The target was a bacterial S1 motif domain-containing protein: MKIDPEKIKDVIGKGGATIRQITEESGATVDIENDGKVTIAAVDKAQADMAKRMIEDLTAEPEIGRIYDGVVARVLDFGAFVTFMPGKDGLVHISQLQDQRVEKTSDVVSEGDQVRVKLLEIDRQGKVRLTMKPSELGE

The starting nanobody, numbered sequentially along its chain: QVQLQESGGGLVEAGGSLRLSCLGSGLTSSFLEMGWFRQAPGKEREFVASIDIKTGTTNYADSVKGRFTISRDNAKNTVYLQMSSLKPEDTAVYYCAGLTRSFEEVWGQGTQVTVSS

Modelled complex:
């Protein structure tokens, strides 16, 4: 498999911690070349598939217009703060919680709720805005 | 430290108008969004209006659409709420709030708006 060369450091991690965890959890051996070529060696397909999934999750980029399964991390008066990818969060503004009137964020969601969100925008500083409107989700 | 100060509240007859102001110190680069919330007696605080600091995009609760306008004066670091066609159910303490880049909420002290019939 091949990854974006800019993502190599995310797969390796500080002091090789992340790539060691991949090896320990999957049982596969992972080798990464400077051009982003990744070689996965394992005794069986299940180990190789697990290592591949772990690397894919670490190197995925948020995509505008994509729908994600997320978890409500915080309930704010301005809206809900939702974890939609490992280590990545975004804001569902209170106007984006439903198609109809919402007076309070806590009327619609609670911390820990599993929600579907569509990625609307990523600003230059990497801040993500999301929507939960059924009409935007095709629901 | 960032602080928000509301002003412009008071007593007004139904059908009347008021303009609320929210002055922020250190405001412009610290917030993603600013807005107004209100709390009527015996009720929980509810959303009224918001404005995105960078884009100027506005959002309104359905109960105030067409009657209230949120705006910002970048030169004065001030956010306004122009309220018109006021109704007795608009009676509440109005709070200015800001959402920081770290997704923390900063609140003003509130200003009372009372609409008499």
């Amino acid at each position: 498999m091949k990854i974006d060369p800019e993502k190599i450091k995310d797969v390796i991690g500080k002091g090789g911690a992340t790539i060691r965890q991949i090896t320990e959890e999957s049982g596969a051996t992972v080798d990464i070349e400077n051009d982003g070529k990744v070689t996965i060696a394992a005794v069986d397909k299940a180990q190789a598939d697990m290592a591949k999934r772990m690397i894919e999750d670490l190197t995925a980029e948020p995509e505008i217009g994509r729908i994600y399964d997320g978890v409500v991390a915080r309930v704010l008066d301005f809206g809900a703060f939702v974890t939609f990818m490992p280590g990545k969060d975004g804001l569902v503004h209170i106007s984006q919680l439903q198609d109809q009137r919402v007076e309070k964020t806590s009327d619609v969601v609670s911390e820990g709720d599993q929600v579907r969100v569509k990625l609307l925008e990523i600003d230059r500083q990497g801040k993500v805005r999301l929507t939960m409107k059924p009409s935007e989700l095709g629901e | 430290q960032v602080q928000l100060q509301e002003s412009g509240g008071g007593l007004v007859e139904a059908g009347g108008s008021l303009r609320l102001s929210c002055l922020g110190s250190g405001l412009t680069s610290s917030f993603l969004e600013m807005g107004w919330f209100r709390q009527a007696p015996g009720k929980e605080r509810e959303f009224v209006a918001s404005i995105d600091i960078k884009t100027g995009t506005t959002n309104y609760a359905d109960s105030v659409k067409g009657r209230f306008t949120i705006s910002r004066d970048n030169a004065k670091n001030t956010v306004y709420l122009q309220m018109s066609s006021l109704k007795p159910e608009d009676t509440a303490v109005y709070y200015c709030a800001g959402l920081t880049r770290s997704f923390e909420e900063v609140w003003g002290q509130g200003t009372q708006v009372t609409v008499s019939s």

All structures and binding effects here were computed rather than measured.

## Mutant 1

We began with the binder's Ala97 to Ser and Leu99 to Ile, in CDR3. This mutant was expected to bind far more weakly than the starting design, our first reference. Both original residues had rested against target Phe78. No reliable complex emerged, so neither mutation could be singled out.

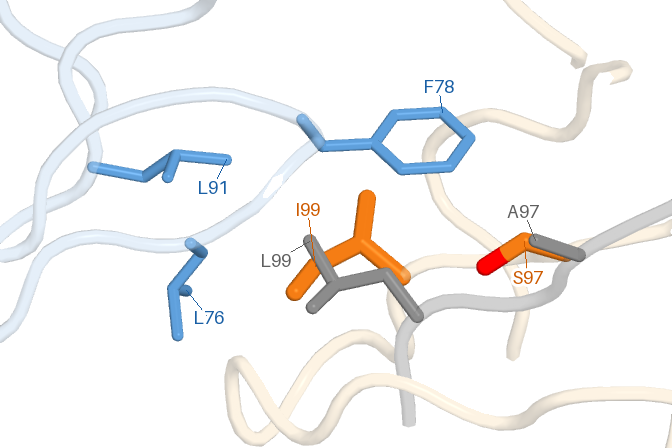
Ala97 to Ser and Leu99 to Ile near target Phe78, with old side chains gray, new ones orange and target residues blue. Only one of the repeated predictions is pictured each time, with dashes for its possible hydrogen bonds; the description keeps to bonds found in a majority of the models.

## Mutant 2

With Met34 to Leu and Leu99 to Tyr, predicted binding was worse than the reference's. Position 34 still only grazed target Phe78. The tyrosine reached further, touching target Leu76, Phe81 and Leu91 and hydrogen-bonding to Lys127, but binder Glu33 lost its contact with target Phe78. The larger ring may have unsettled its neighbours.

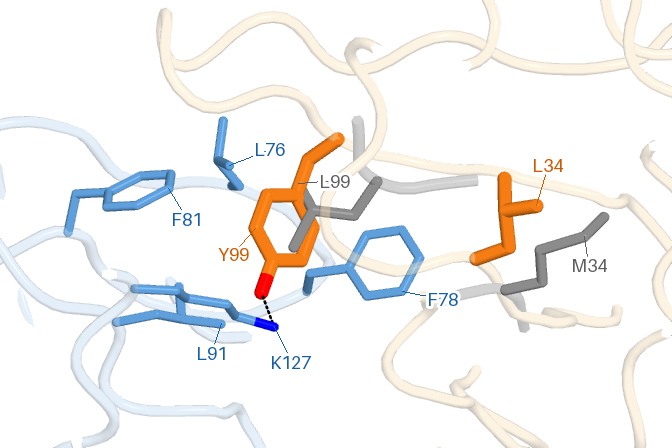
Met34 to Leu and Leu99 to Tyr near target Phe78, Phe81 and Lys127.

## Mutant 3

Glu33 to Met with Leu99 to Tyr was modelled as binding far less tightly, with no dependable placement on the target. Glu33, in CDR1, had hydrogen-bonded to target His93 and paired with Arg129, roles poorly suited to a nonpolar methionine.

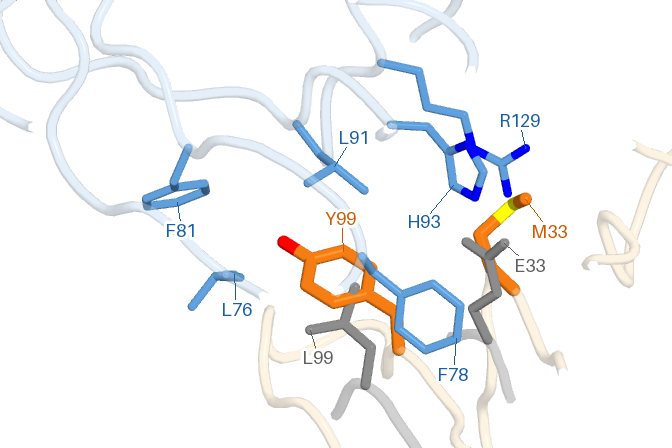
Glu33 to Met and Leu99 to Tyr near target Phe78, His93 and Arg129.

## Mutant 4

With Gly98 to Arg and Leu99 to Phe, the binder's computed hold was far weaker. Both positions had lain beside target Phe78, so added bulk may have crowded it, although the structure was too uncertain to tell.

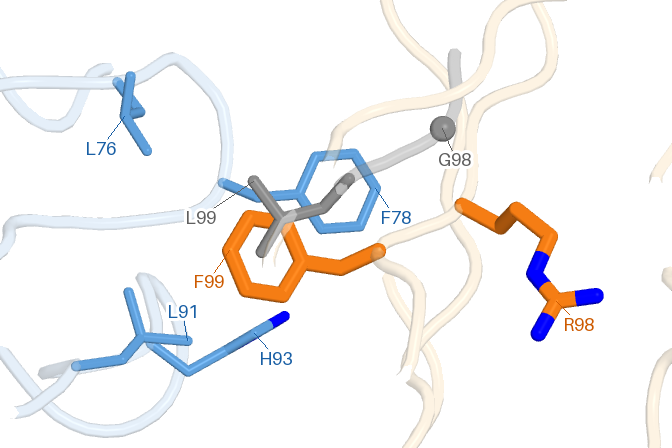
Gly98 to Arg and Leu99 to Phe beside target Phe78 and Leu91.

## Mutant 5

Gly35 to Ala with Phe103 to Tyr was predicted to be unfavorable. The alanine settled against target Phe78, and the tyrosine still touched target Phe81 and Leu91. However, position 103 lost its backbone hydrogen bond to target Arg74, and binder Glu33 its salt bridge to target Arg129, perhaps outweighing the added packing.

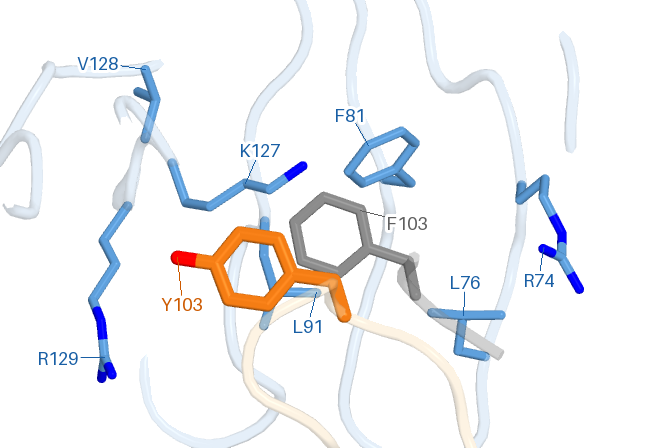
Phe103 to Tyr among target Arg74, Phe81, Leu91 and Lys127.

## Mutant 6

In CDR2, Asp52 to Tyr with Asn59 to Tyr was expected to weaken binding. Target Arg129 lost its salt bridges to both binder Asp52 and Glu33, and position 59 no longer hydrogen-bonded to target Ser95. Together, the rings seemed ill-suited to this polar patch.

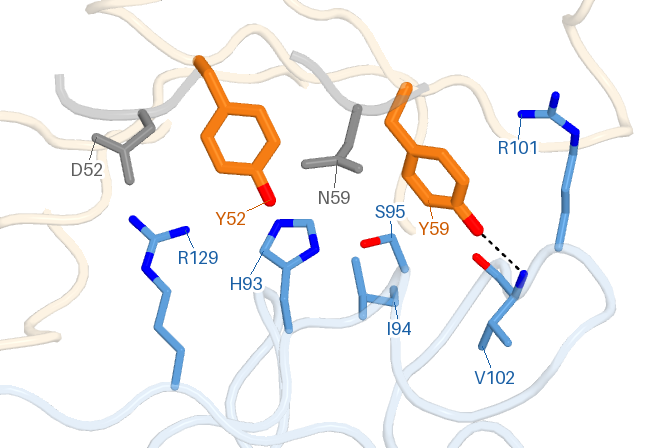
Asp52 to Tyr and Asn59 to Tyr near target His93, Ser95 and Arg129.

## Mutant 7

Next to the reference, Leu32 to Phe with Lys54 to Ser bound better in the prediction. Leu32 had only brushed target Arg129, whereas phenylalanine lay against target Leu91 and Lys127. Position 54 went from grazing target Gln125 to no lasting contact. The ring's packing was a plausible cause, though neither mutation was tested alone. This became the reference.

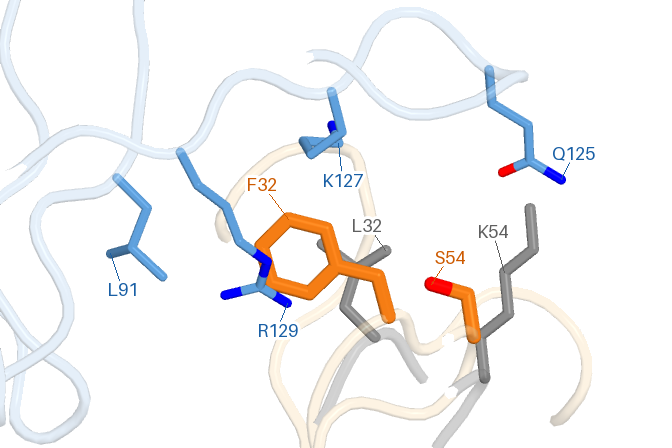
Leu32 to Phe and Lys54 to Ser near target Leu91, Gln125 and Lys127.

## Mutant 8

Glu33 to Thr was modelled as binding less tightly than the new reference. Threonine kept the contact with target Phe78 but lost the bonds to His93 and Arg129, suggesting that glutamate's reach and charge mattered.

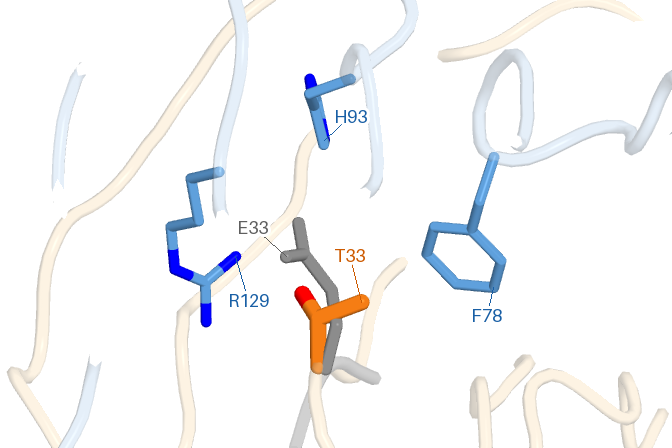
Glu33 to Thr facing target Phe78, His93 and Arg129.

## Mutant 9

With Gly98 to Asp and Phe103 to Leu, the predicted hold was far weaker. Gly98 had skirted target Phe78, while Phe103 had covered target Phe81, Gly90 and Leu91. A charge beside that nonpolar surface could be costly, but there was no trustworthy complex to inspect.

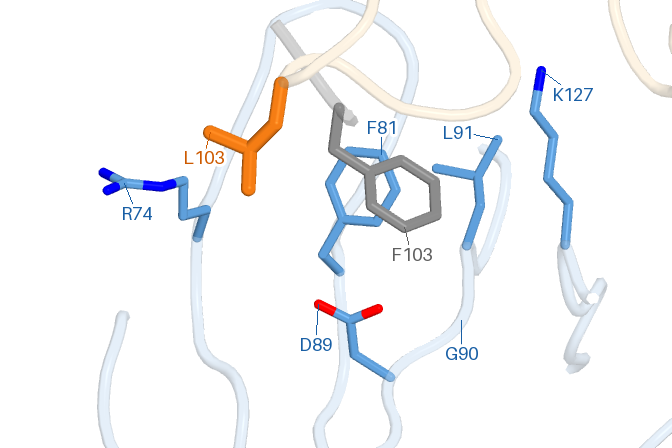
Phe103 to Leu near target Phe81, Gly90 and Leu91.

## Mutant 10

The binder's Phe32 to Glu with Arg101 to Gly was computed to be unfavorable. Glu32 formed a salt bridge with target Lys127, but gave up Leu91 and sat near the like-charged Asp123. Glycine shed the arginine's hydrogen bonds to target Gln125 and Lys127. Either mutation could have contributed.

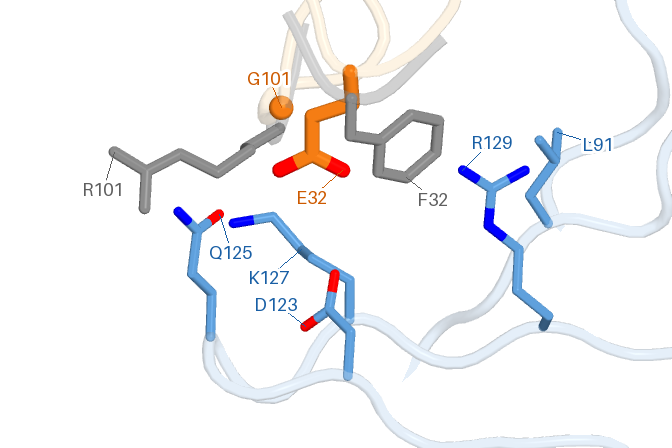
Phe32 to Glu and Arg101 to Gly near target Asp123, Gln125 and Lys127.

## Mutant 11

Gly35 to Ser with Phe103 to Leu was expected to bind far more weakly. Serine added a hydroxyl where glycine had grazed target Phe78, and leucine replaced the ring lying on target Phe81 and Leu91. Without a credible bound structure, the cause remained open.

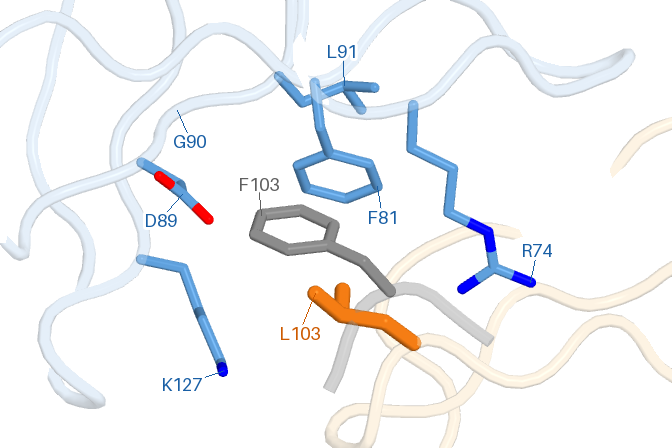
Phe103 to Leu beside target Arg74, Phe81 and Leu91.

## Mutant 12

Against the reference, Asp52 to Ile with Ala97 to Gly gave far worse predicted binding. Isoleucine touched target Arg129 but could not replace the salt bridge, while glycine lost most of alanine's contact with target Phe78. Two separate footholds had apparently weakened together.

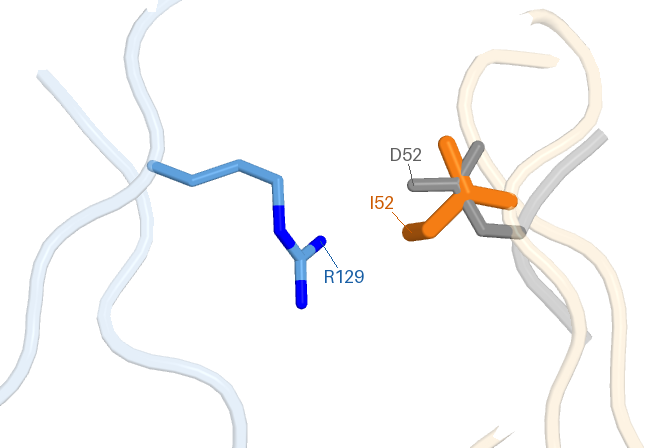
Asp52 to Ile beside target Arg129.

## Mutant 13

Ser50 to His with Ser102 to Thr was modelled as binding far less tightly. Ser50 had hydrogen-bonded to target His93, while Ser102 had scarcely reached target Arg74. Histidine may have been too large, but the mutant could not be placed reliably.

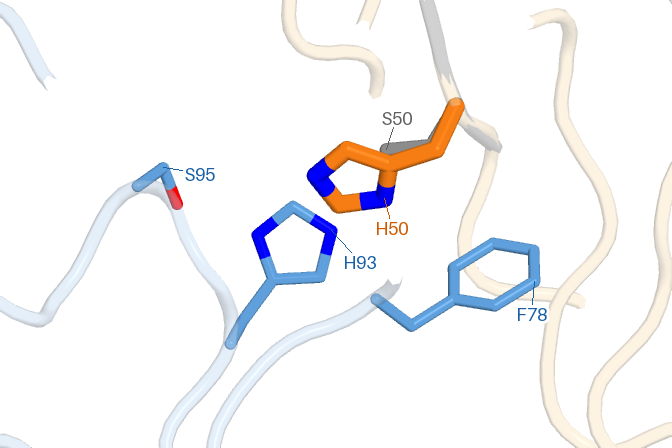
Ser50 to His, laid onto the reference's pose, near target Phe78, His93 and Ser95.

## Mutant 14

With Phe103 to Pro, the binder's computed hold was stronger. Proline kept the backbone hydrogen bond to target Arg74 and the contact with Phe81, trading Gly90 and Leu91 for packing against Arg74 and Leu76. Binder Phe32 now reached target Phe81, and binder Ser54 hydrogen-bonded to target Asp123. Proline may have steadied CDR3 in a suitable shape, and it was carried forward.

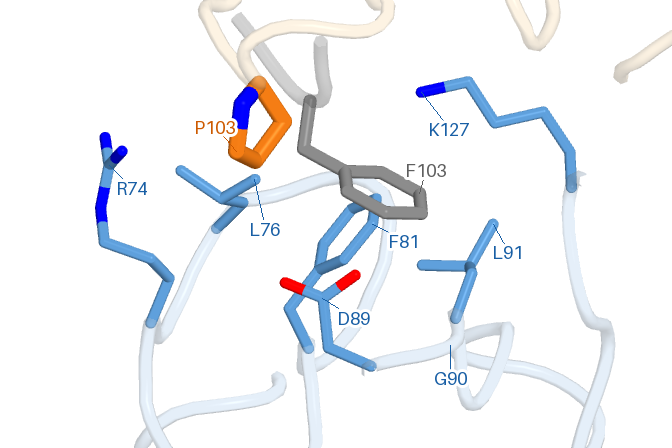
Phe103 to Pro among target Arg74, Leu76 and Phe81.

## Mutant 15

Asp52 to Asn with Asn59 to Asp was expected to strengthen binding. Asn52 exchanged the salt bridge to target Arg129 for a hydrogen bond and removed a negative charge near target Glu121. Asp59 gave up the hydrogen bond to target Ser95 but paired with the target's Arg101, which also gained a backbone hydrogen bond with binder Tyr60. The charge seemed better placed, and both mutations joined the reference.

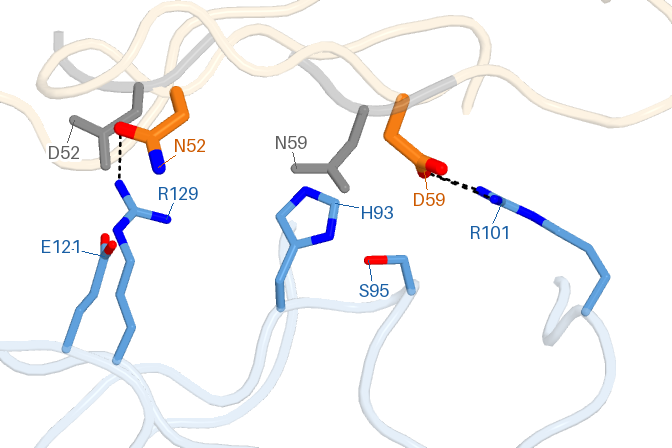
Asp52 to Asn and Asn59 to Asp near target Arg101, Glu121 and Arg129.

## Mutant 16

Glu33 to Pro was predicted to be unfavorable. Proline touched target Phe78 and Leu91, and binder Ser30 and Phe31 gained backbone hydrogen bonds to target Lys127. As with threonine, though, the bonds to target His93 and Arg129 disappeared, and the gains apparently could not compensate.

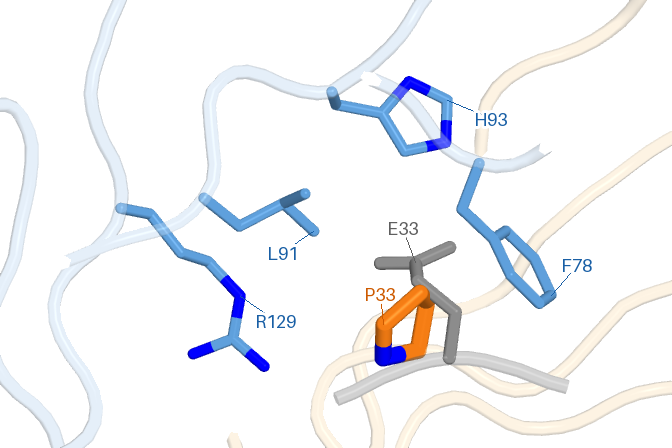
Glu33 to Pro near target Phe78, Leu91, His93 and Arg129.

## Mutant 17

With the binder's Arg101 to Gly, modelled binding was about as good as the reference's. Arginine's contacts with target Gln125 and Lys127 vanished, so they seemed dispensable. That hinted that Phe32 to Glu had been the costlier mutation in mutant 10, albeit in a different background. The reference kept its arginine.

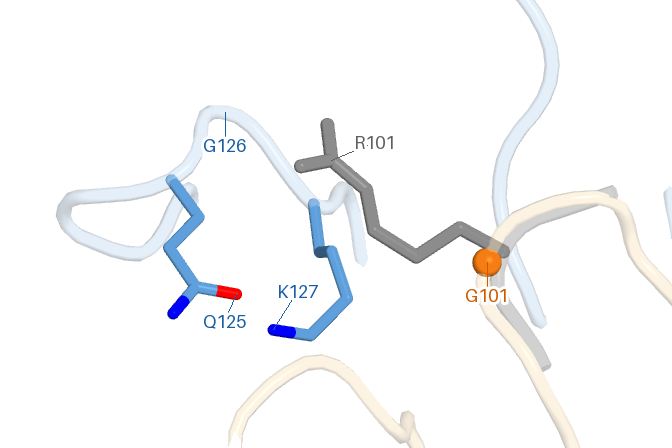
Arg101 to Gly beside target Gln125, Gly126 and Lys127.

## Mutant 18

Asp59 to Pro with Leu99 to Lys was computed to bind far less tightly. Proline removed the charge paired with target Arg101, and lysine put a charge where leucine had met target Phe78, Phe81 and Leu91. Both were plausible costs, though no convincing complex formed.

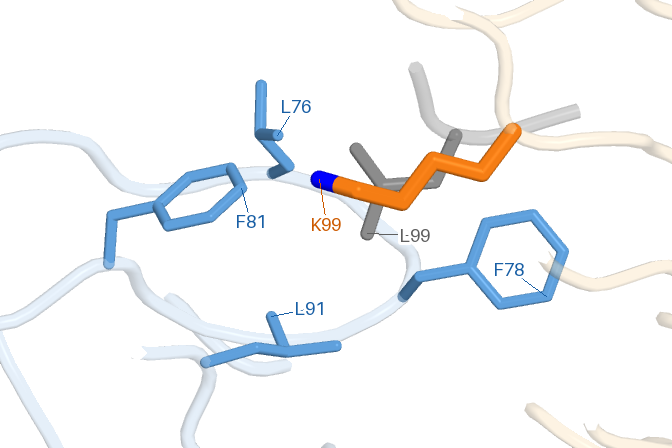
Leu99 to Lys among target Leu76, Phe78, Phe81 and Leu91.

## What the predictions favored

The best design was mutant 15, predicted to bind far better than the start. It carried Leu32 to Phe, Asp52 to Asn, Lys54 to Ser, Asn59 to Asp and Phe103 to Pro.

Its sequence: QVQLQESGGGLVEAGGSLRLSCLGSGLTSSFFEMGWFRQAPGKEREFVASINISTGTTDYADSVKGRFTISRDNAKNTVYLQMSSLKPEDTAVYYCAGLTRSPEEVWGQGTQVTVSS

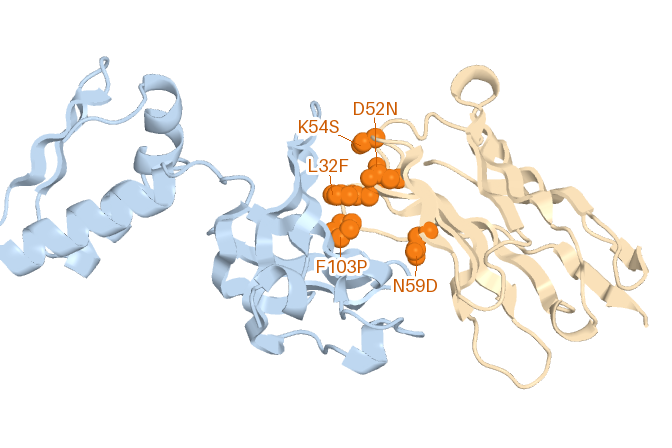
The final complex, with the target pale blue, the binder pale orange and the side chains that differ from the start as orange spheres.

The predictions favored nonpolar cover for target Leu76, Phe78, Phe81 and Leu91, supplied by binder Phe32, Ala97, Leu99 and Pro103. Beside that patch, they favored specific polar partners from the binder: Glu33 for target His93 and Arg129, a small Ser50 for His93, a neutral Asn52 for Arg129, and an acidic Asp59 for target Arg101.

Other contacts persisted but were never tested by mutation. Binder Phe37, Arg45, Glu105 and Trp107 surrounded target Asp77, and binder Glu44 paired with target Lys104.

The clearest thing to avoid was replacing binder Glu33. Less certainly, because the mutations came in pairs, the predictions disfavored bulk or charge at binder positions 98 and 99, large or nonpolar replacements at 50 and 52, an acid at 32, and leucine or tyrosine at 103. Overall, they favored extra packing where the polar links to target His93 and Arg129 survived it.